# A nanobody interface on a phage Coil containing protein

A threonine in a loop of the target, Coil containing protein from unclassified Caudoviricetes, shares hydrogen bonds with an asparagine and a histidine of the starting nanobody.

Target sequence: MTKHRHYDLIVAKAANMDLVVFIKLGDQWQVTGCHDNQVINIASHYDYFLCLHQHKEACLHWLKGGEIECLEGGTWLPFRRSHEWKKEAAVMNPTTKIRIKPKKEKRWIAYNRTTGSTYGTFDTKEVCEGYHPEHQHIEIEAEV

Starting nanobody: EVQLVESGGGLVQAGGSLRLSCVASGIIDSGSGRAWYRQPPGNERDWVATITPNGPHYADSVKGRFTVSRDNAKNTLYLQMNSLEPEDTATYYCWDPNNKIWGQGTLVTVSS

Modelled complex:
Amino acid sequence: MTKHRHYDLIVAKAANMDLVVFIKLGDQWQVTGCHDNQVINIASHYDYFLCLHQHKEACLHWLKGGEIECLEGGTWLPFRRSHEWKKEAAVMNPTTKIRIKPKKEKRWIAYNRTTGSTYGTFDTKEVCEGYHPEHQHIEIEAEV
Amino acid sequence: EVQLVESGGGLVQAGGSLRLSCVASGIIDSGSGRAWYRQPPGNERDWVATITPNGPHYADSVKGRFTVSRDNAKNTLYLQMNSLEPEDTATYYCWDPNNKIWGQGTLVTVSS
């Protein structure tokens, strides 16, 4: 008797019908829609991935090649895994904190070397220089 | 033994519509999921749309303009293509992933 290629995935979905199912079609991961949530339709010739509903957006972003982070010991760390689904994956654990990596943009501050005061942020060096020509102008990365 | 035959291609002006058909000869499992791919001139085949028992799926580049559907009684897969753009110019192929079979293709040319 031969197990279905996706045996563990099918068992996990049957145990929790609220799990989000992703299917890889061509080179693209997509949420697979279902009009009948009572039916599990998993074919051996496709690749699939599952996650808890709370992780849906981060998981899809990651499956599409985006960067996500996992909170471990108070620190957000990059999530670096293959797209092969495993039942022990972080996205299957409701206590795991997962987020889409915040976008960082380059911004400018003015710094007074004498007092240690900072001013900003500004979108460009030219704007920063315009407001504070007498200070040091420093490029920084800021979360947006 | 399954064979796939596409039809409905042709020349159409930008903004126009075409409906492609893919008729399967032989037994097609409705759960297998048949797909449309396209190959622009001088390029590789790109996925366009797939219909699975869980519903239709579309590549981002065609979402909202193309509709995949099927008629199981006629063993036929359809691709309704609306709001066509010159970038949609390609040979369109039907694919059956269960039998791993391609059709022969039908050419769609979208002129500006």

Every structure and outcome here reflects a prediction model's reading of the interface, not a laboratory measurement. Numbering is sequential along each chain rather than by an antibody scheme. Each trial mutates the reference, meaning the best binder so far, and is compared with it.

## CDR2 against target Q30, T32 and N41

Q: Binder N54, in CDR2, hydrogen-bonds to target T32 and the backbone of target N41. What does N54R do?

A: Predicted affinity falls sharply, and the model cannot place the binder reliably. Arginine may be too long for this spot, or its charge unwelcome.

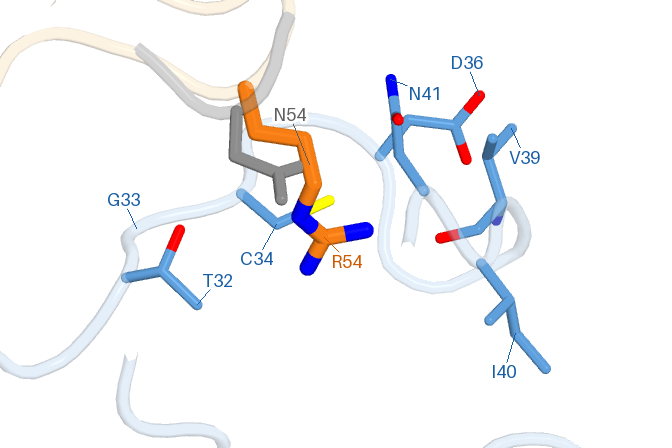
N54R laid onto the reference pose, with the old side chain gray, the new one orange, and target residues including T32, G33 and N41 blue. Only one of the repeated predictions is pictured each time, with dashes for its possible hydrogen bonds; the text follows the consensus of the predictions, so the two can differ.

Q: Binder Y58, in CDR2, hydrogen-bonds through its backbone to target Q30. How does Y58D fare?

A: Predicted binding is about the same, so the reference stays. The Q30 bond persists, as it needs no particular side chain, and the backbone of binder D60 gains a bond to target Q28.

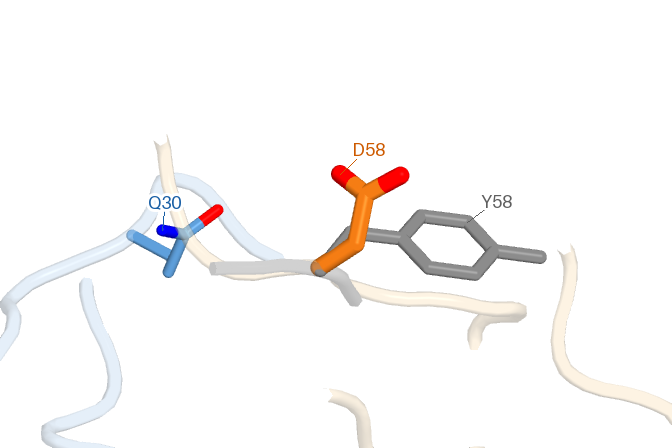
Y58D beside target Q30.

Q: What if N54H puts a ring in place of the binder amide at target T32 and N41?

A: The mutation is predicted to weaken binding. Histidine rests against T32 and N41 and bonds to the target backbone at C34 and N41, but the T32 hydrogen bond disappears. The new contacts apparently do not repay that loss.

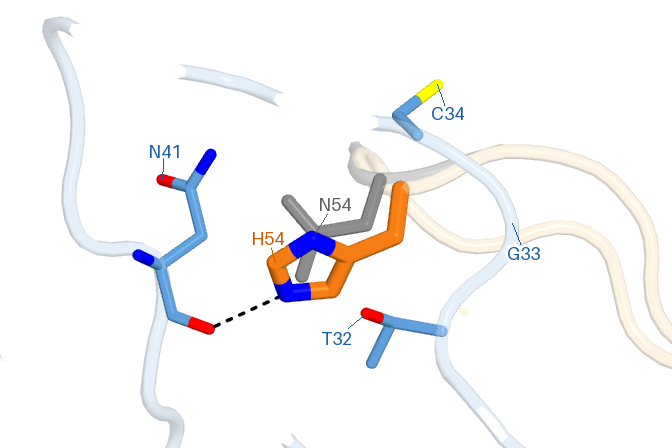
N54H among target T32, G33, C34 and N41.

## CDR1 and the flanks of CDR2

Q: Binder S32, in CDR1, uses its backbone to hydrogen-bond with target H45 and Y46. What follows from S32G?

A: Predicted affinity holds level, and the mutation is not kept. Glycine preserves those bonds, although binder G33 loses its backbone bond to Y46. The serine side chain seems to add little.

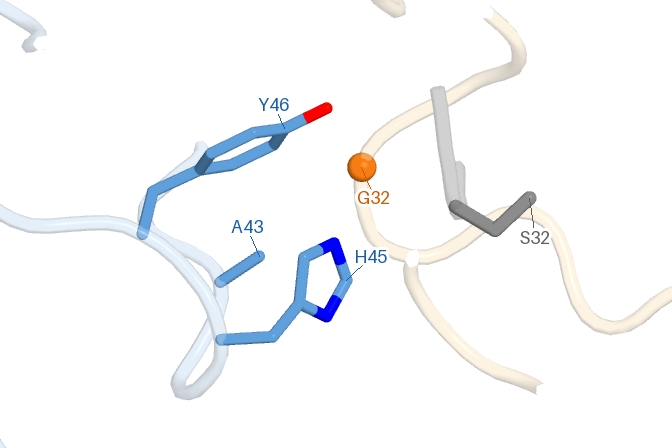
S32G near target A43, H45 and Y46.

Q: Binder T50, in CDR2, sits against target L25. What is the effect of T50I?

A: It brings a large predicted loss. No dependable binding arrangement emerges, so the cause is uncertain, but the larger isoleucine may crowd a snug contact.

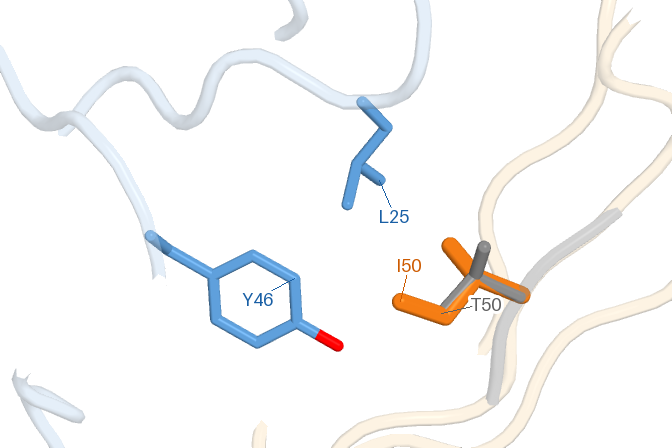
T50I laid onto the reference pose, with target L25 and Y46.

Q: Y58G removes the side chain where the binder's backbone meets target Q30. How does binding respond?

A: The model sees little difference, and tyrosine stays. As with aspartate, the Q30 bond survives and binder D60 adds a backbone bond to target Q28, suggesting that the tyrosine ring is dispensable.

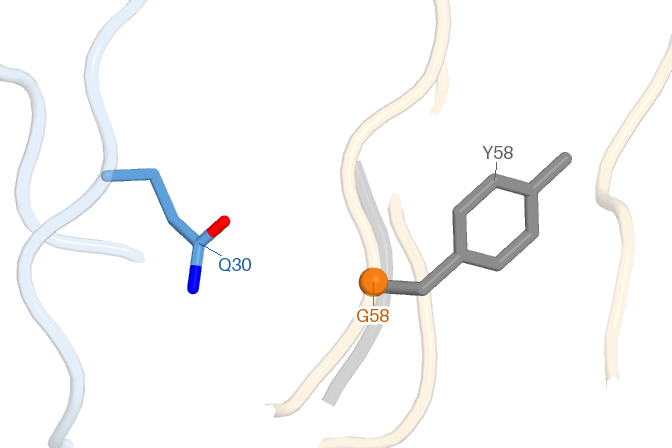
Y58G beside target Q30.

## The CDR2 turn and the stretch beyond it

Q: Binder G55, in CDR2, makes no lasting contact with the target. What happens with G55D?

A: Predicted affinity rises, and this variant becomes the reference. D55 lies against target T32 and G33, hydrogen-bonding to T32 and the G33 backbone, while binder N54 gives up its T32 bond. The carboxylate probably suits the hydrogen-bond donors of this loop.

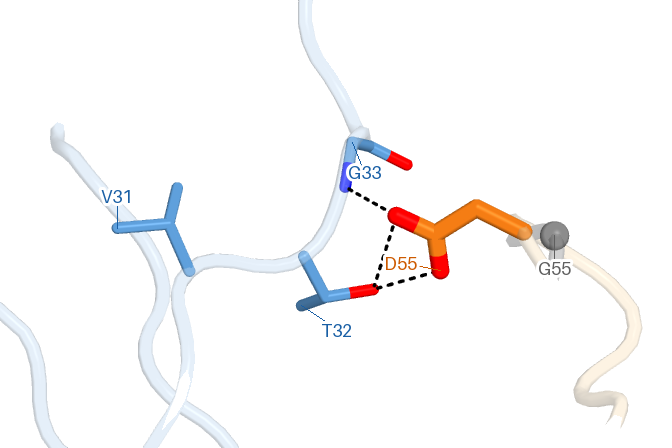
G55D beside target V31, T32 and G33.

Q: With binder D55 bonded to target T32 and G33, what does D55S do?

A: The variant is less likely to bind, by the model, so D55 stays. Serine only grazes T32 and is presumably too short to reproduce aspartate's bonds.

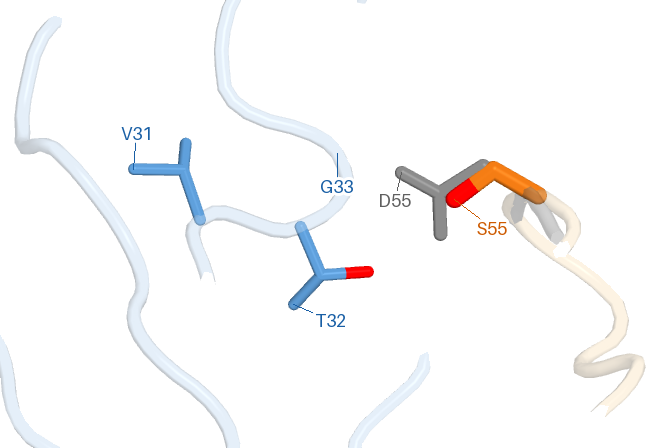
D55S beside target V31, T32 and G33.

Q: Y58H exchanges one ring for another at the binder's backbone contact with target Q30. What is the result?

A: This is a predicted gain, and H58 joins D55 in the reference. The Q30 bond remains, and binder framework residue D60 forms a salt bridge with target K64. Histidine adds no contact itself, so its benefit may come indirectly through that bridge, which neither aspartate nor glycine produced in the earlier reference.

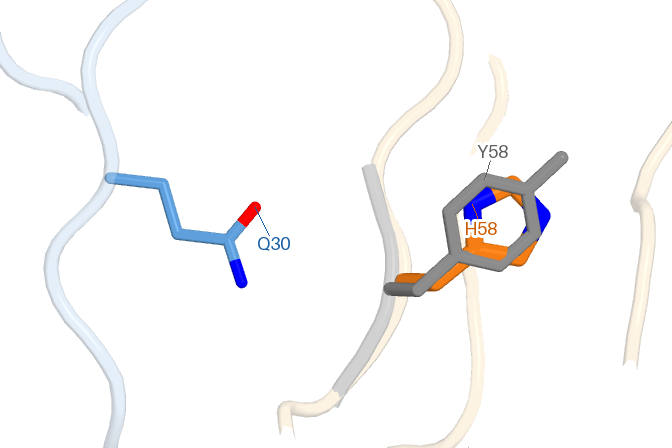
Y58H beside target Q30.

## Around target L25 and H45

Q: T50V swaps a hydroxyl for a methyl group where the binder leans on target L25. How does it compare?

A: Predicted affinity falls, although valine still touches L25. Because valine is close to threonine in size, the hydroxyl probably matters, and extra bulk could explain why isoleucine fares worse still.

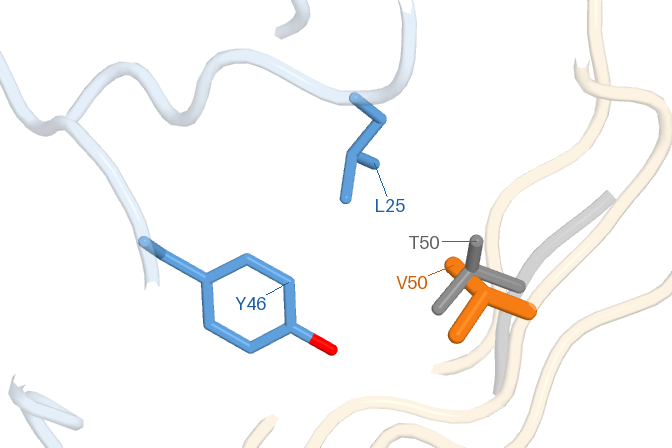
T50V with target L25 and Y46.

Q: Binder N98, in CDR3, lightly brushes target H45. What comes of N98H?

A: By the model, binding becomes far less likely, and no convincing complex forms. The faint original contact does not explain so large an effect.

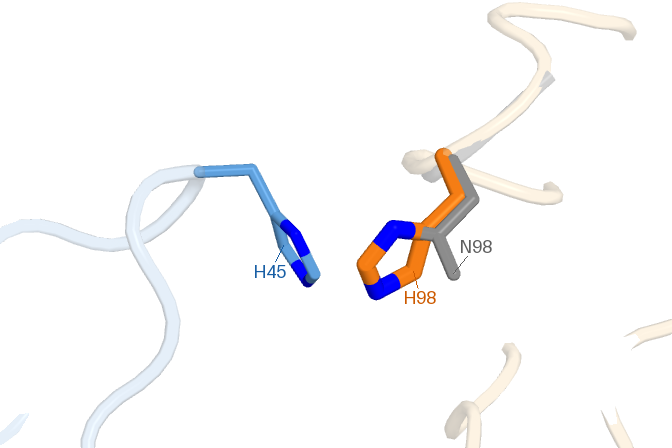
N98H laid onto the reference pose, near target H45.

Q: Binder H57, in CDR2, nestles against target L25, Q30 and T32 and hydrogen-bonds to Q30 and T32. What does H57F do?

A: It is predicted to weaken binding greatly. Phenylalanine touches the same residues and target I23, but its ring cannot form those hydrogen bonds. Binder D55 also loses its hold on T32, so histidine probably supports a shared polar network.

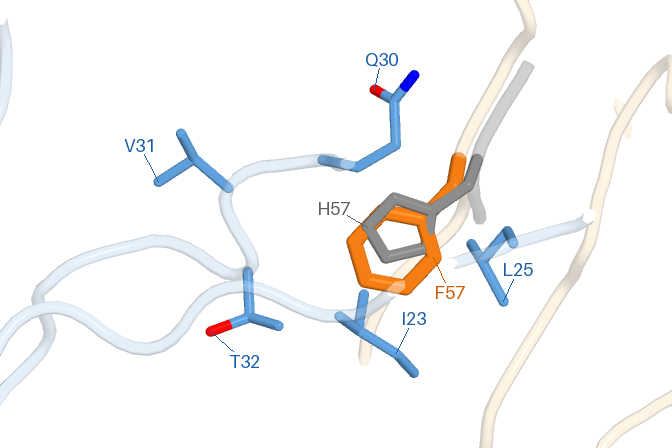
H57F among target I23, L25, Q30 and T32.

## From target Q28 to N41

Q: Binder A59, in CDR2, makes glancing contact with target Q28 and Q30. How does A59L fare?

A: The result is a predicted loss. Leucine engages those glutamines no more closely, and binder D60 loses the backbone bond to Q28 that it makes in the reference. Binder N54 gains a bond to target N41, but the added bulk may unsettle the neighboring backbone.

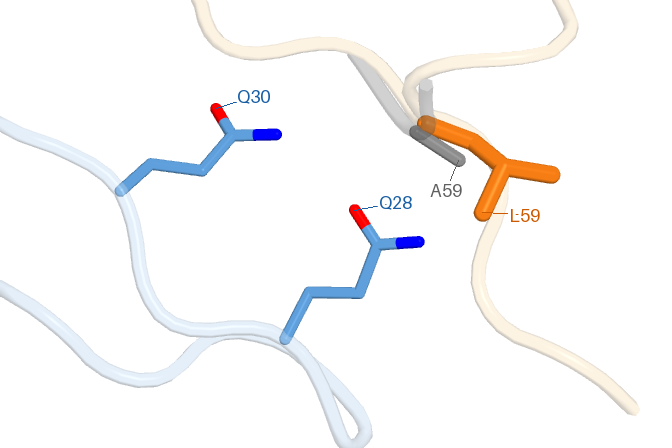
A59L near target Q28 and Q30.

Q: Binder D55 touches and hydrogen-bonds to target T32. What does the reversal D55G do with H58 present?

A: Predicted affinity falls. Glycine makes no stable contact, and although binder N54 regains its T32 bond, binder H57 loses its bond to target Q30. This again suggests that D55 and H57 support each other.

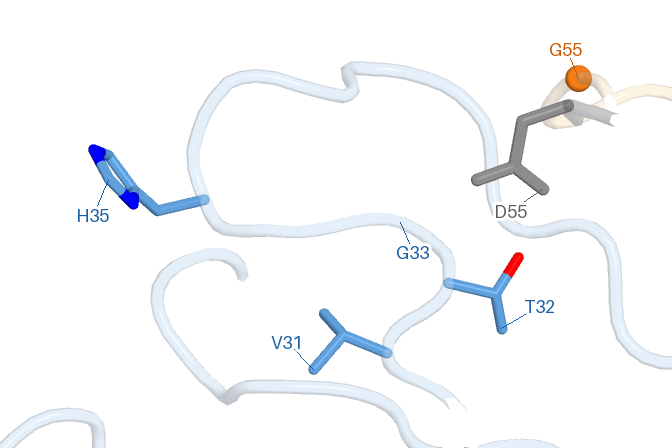
D55G with target V31, T32, G33 and H35.

Q: Binder N54 now rests on target G33 and bonds to the backbone of target N41. What is the effect of N54L?

A: Predicted binding is essentially unchanged, and the reference keeps N54. Leucine trades the hydrogen bond for packing against target G33, V39 and N41. With D55 holding T32, this position may depend less on polarity, though arginine and histidine are untested alongside D55.

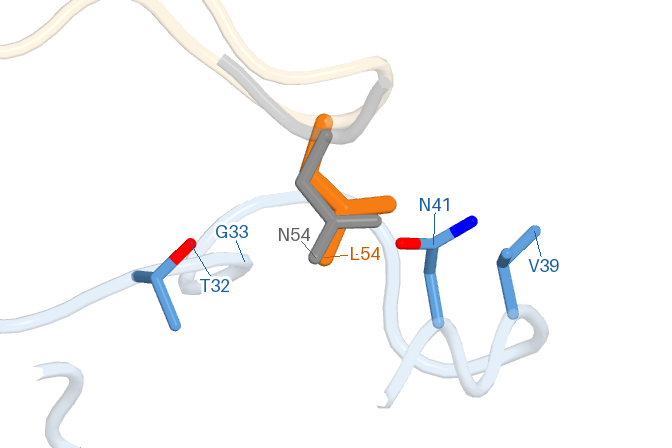
N54L among target T32, G33, V39 and N41.

## What the target wants

The best design overall carries G55D/Y58H. It is far more likely to bind than the start, by the model, and its predicted interface is moderately confident.

Final nanobody: EVQLVESGGGLVQAGGSLRLSCVASGIIDSGSGRAWYRQPPGNERDWVATITPNDPHHADSVKGRFTVSRDNAKNTLYLQMNSLEPEDTATYYCWDPNNKIWGQGTLVTVSS

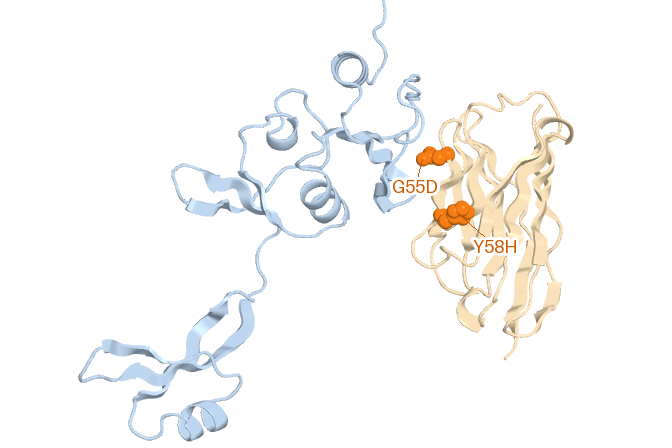
The whole final complex, with the target pale blue, the binder pale orange and the G55D/Y58H side chains as orange spheres.

The predictions favor a polar CDR2 center, with binder D55 bonding to target T32 and binder H57 to target Q30 and T32. Binder position 58 contacts Q30 through its backbone and tolerates varied side chains, but histidine is preferred, accompanied by the salt bridge from binder D60 to target K64.

Around this center, target L25 is covered by binder T50, best left small and polar, and by binder framework residue W47. Binder P53 and P97 rest on target N41 and H45 respectively, though neither they nor W47 are tested. Binder position 54 accepts asparagine or, alongside D55, leucine.

In the binder, the predictions disfavor arginine or histidine at 54, glycine or serine at 55, leucine at 59 and histidine at 98. They also argue against nonpolar replacements for T50 and H57, even though both touch a target leucine.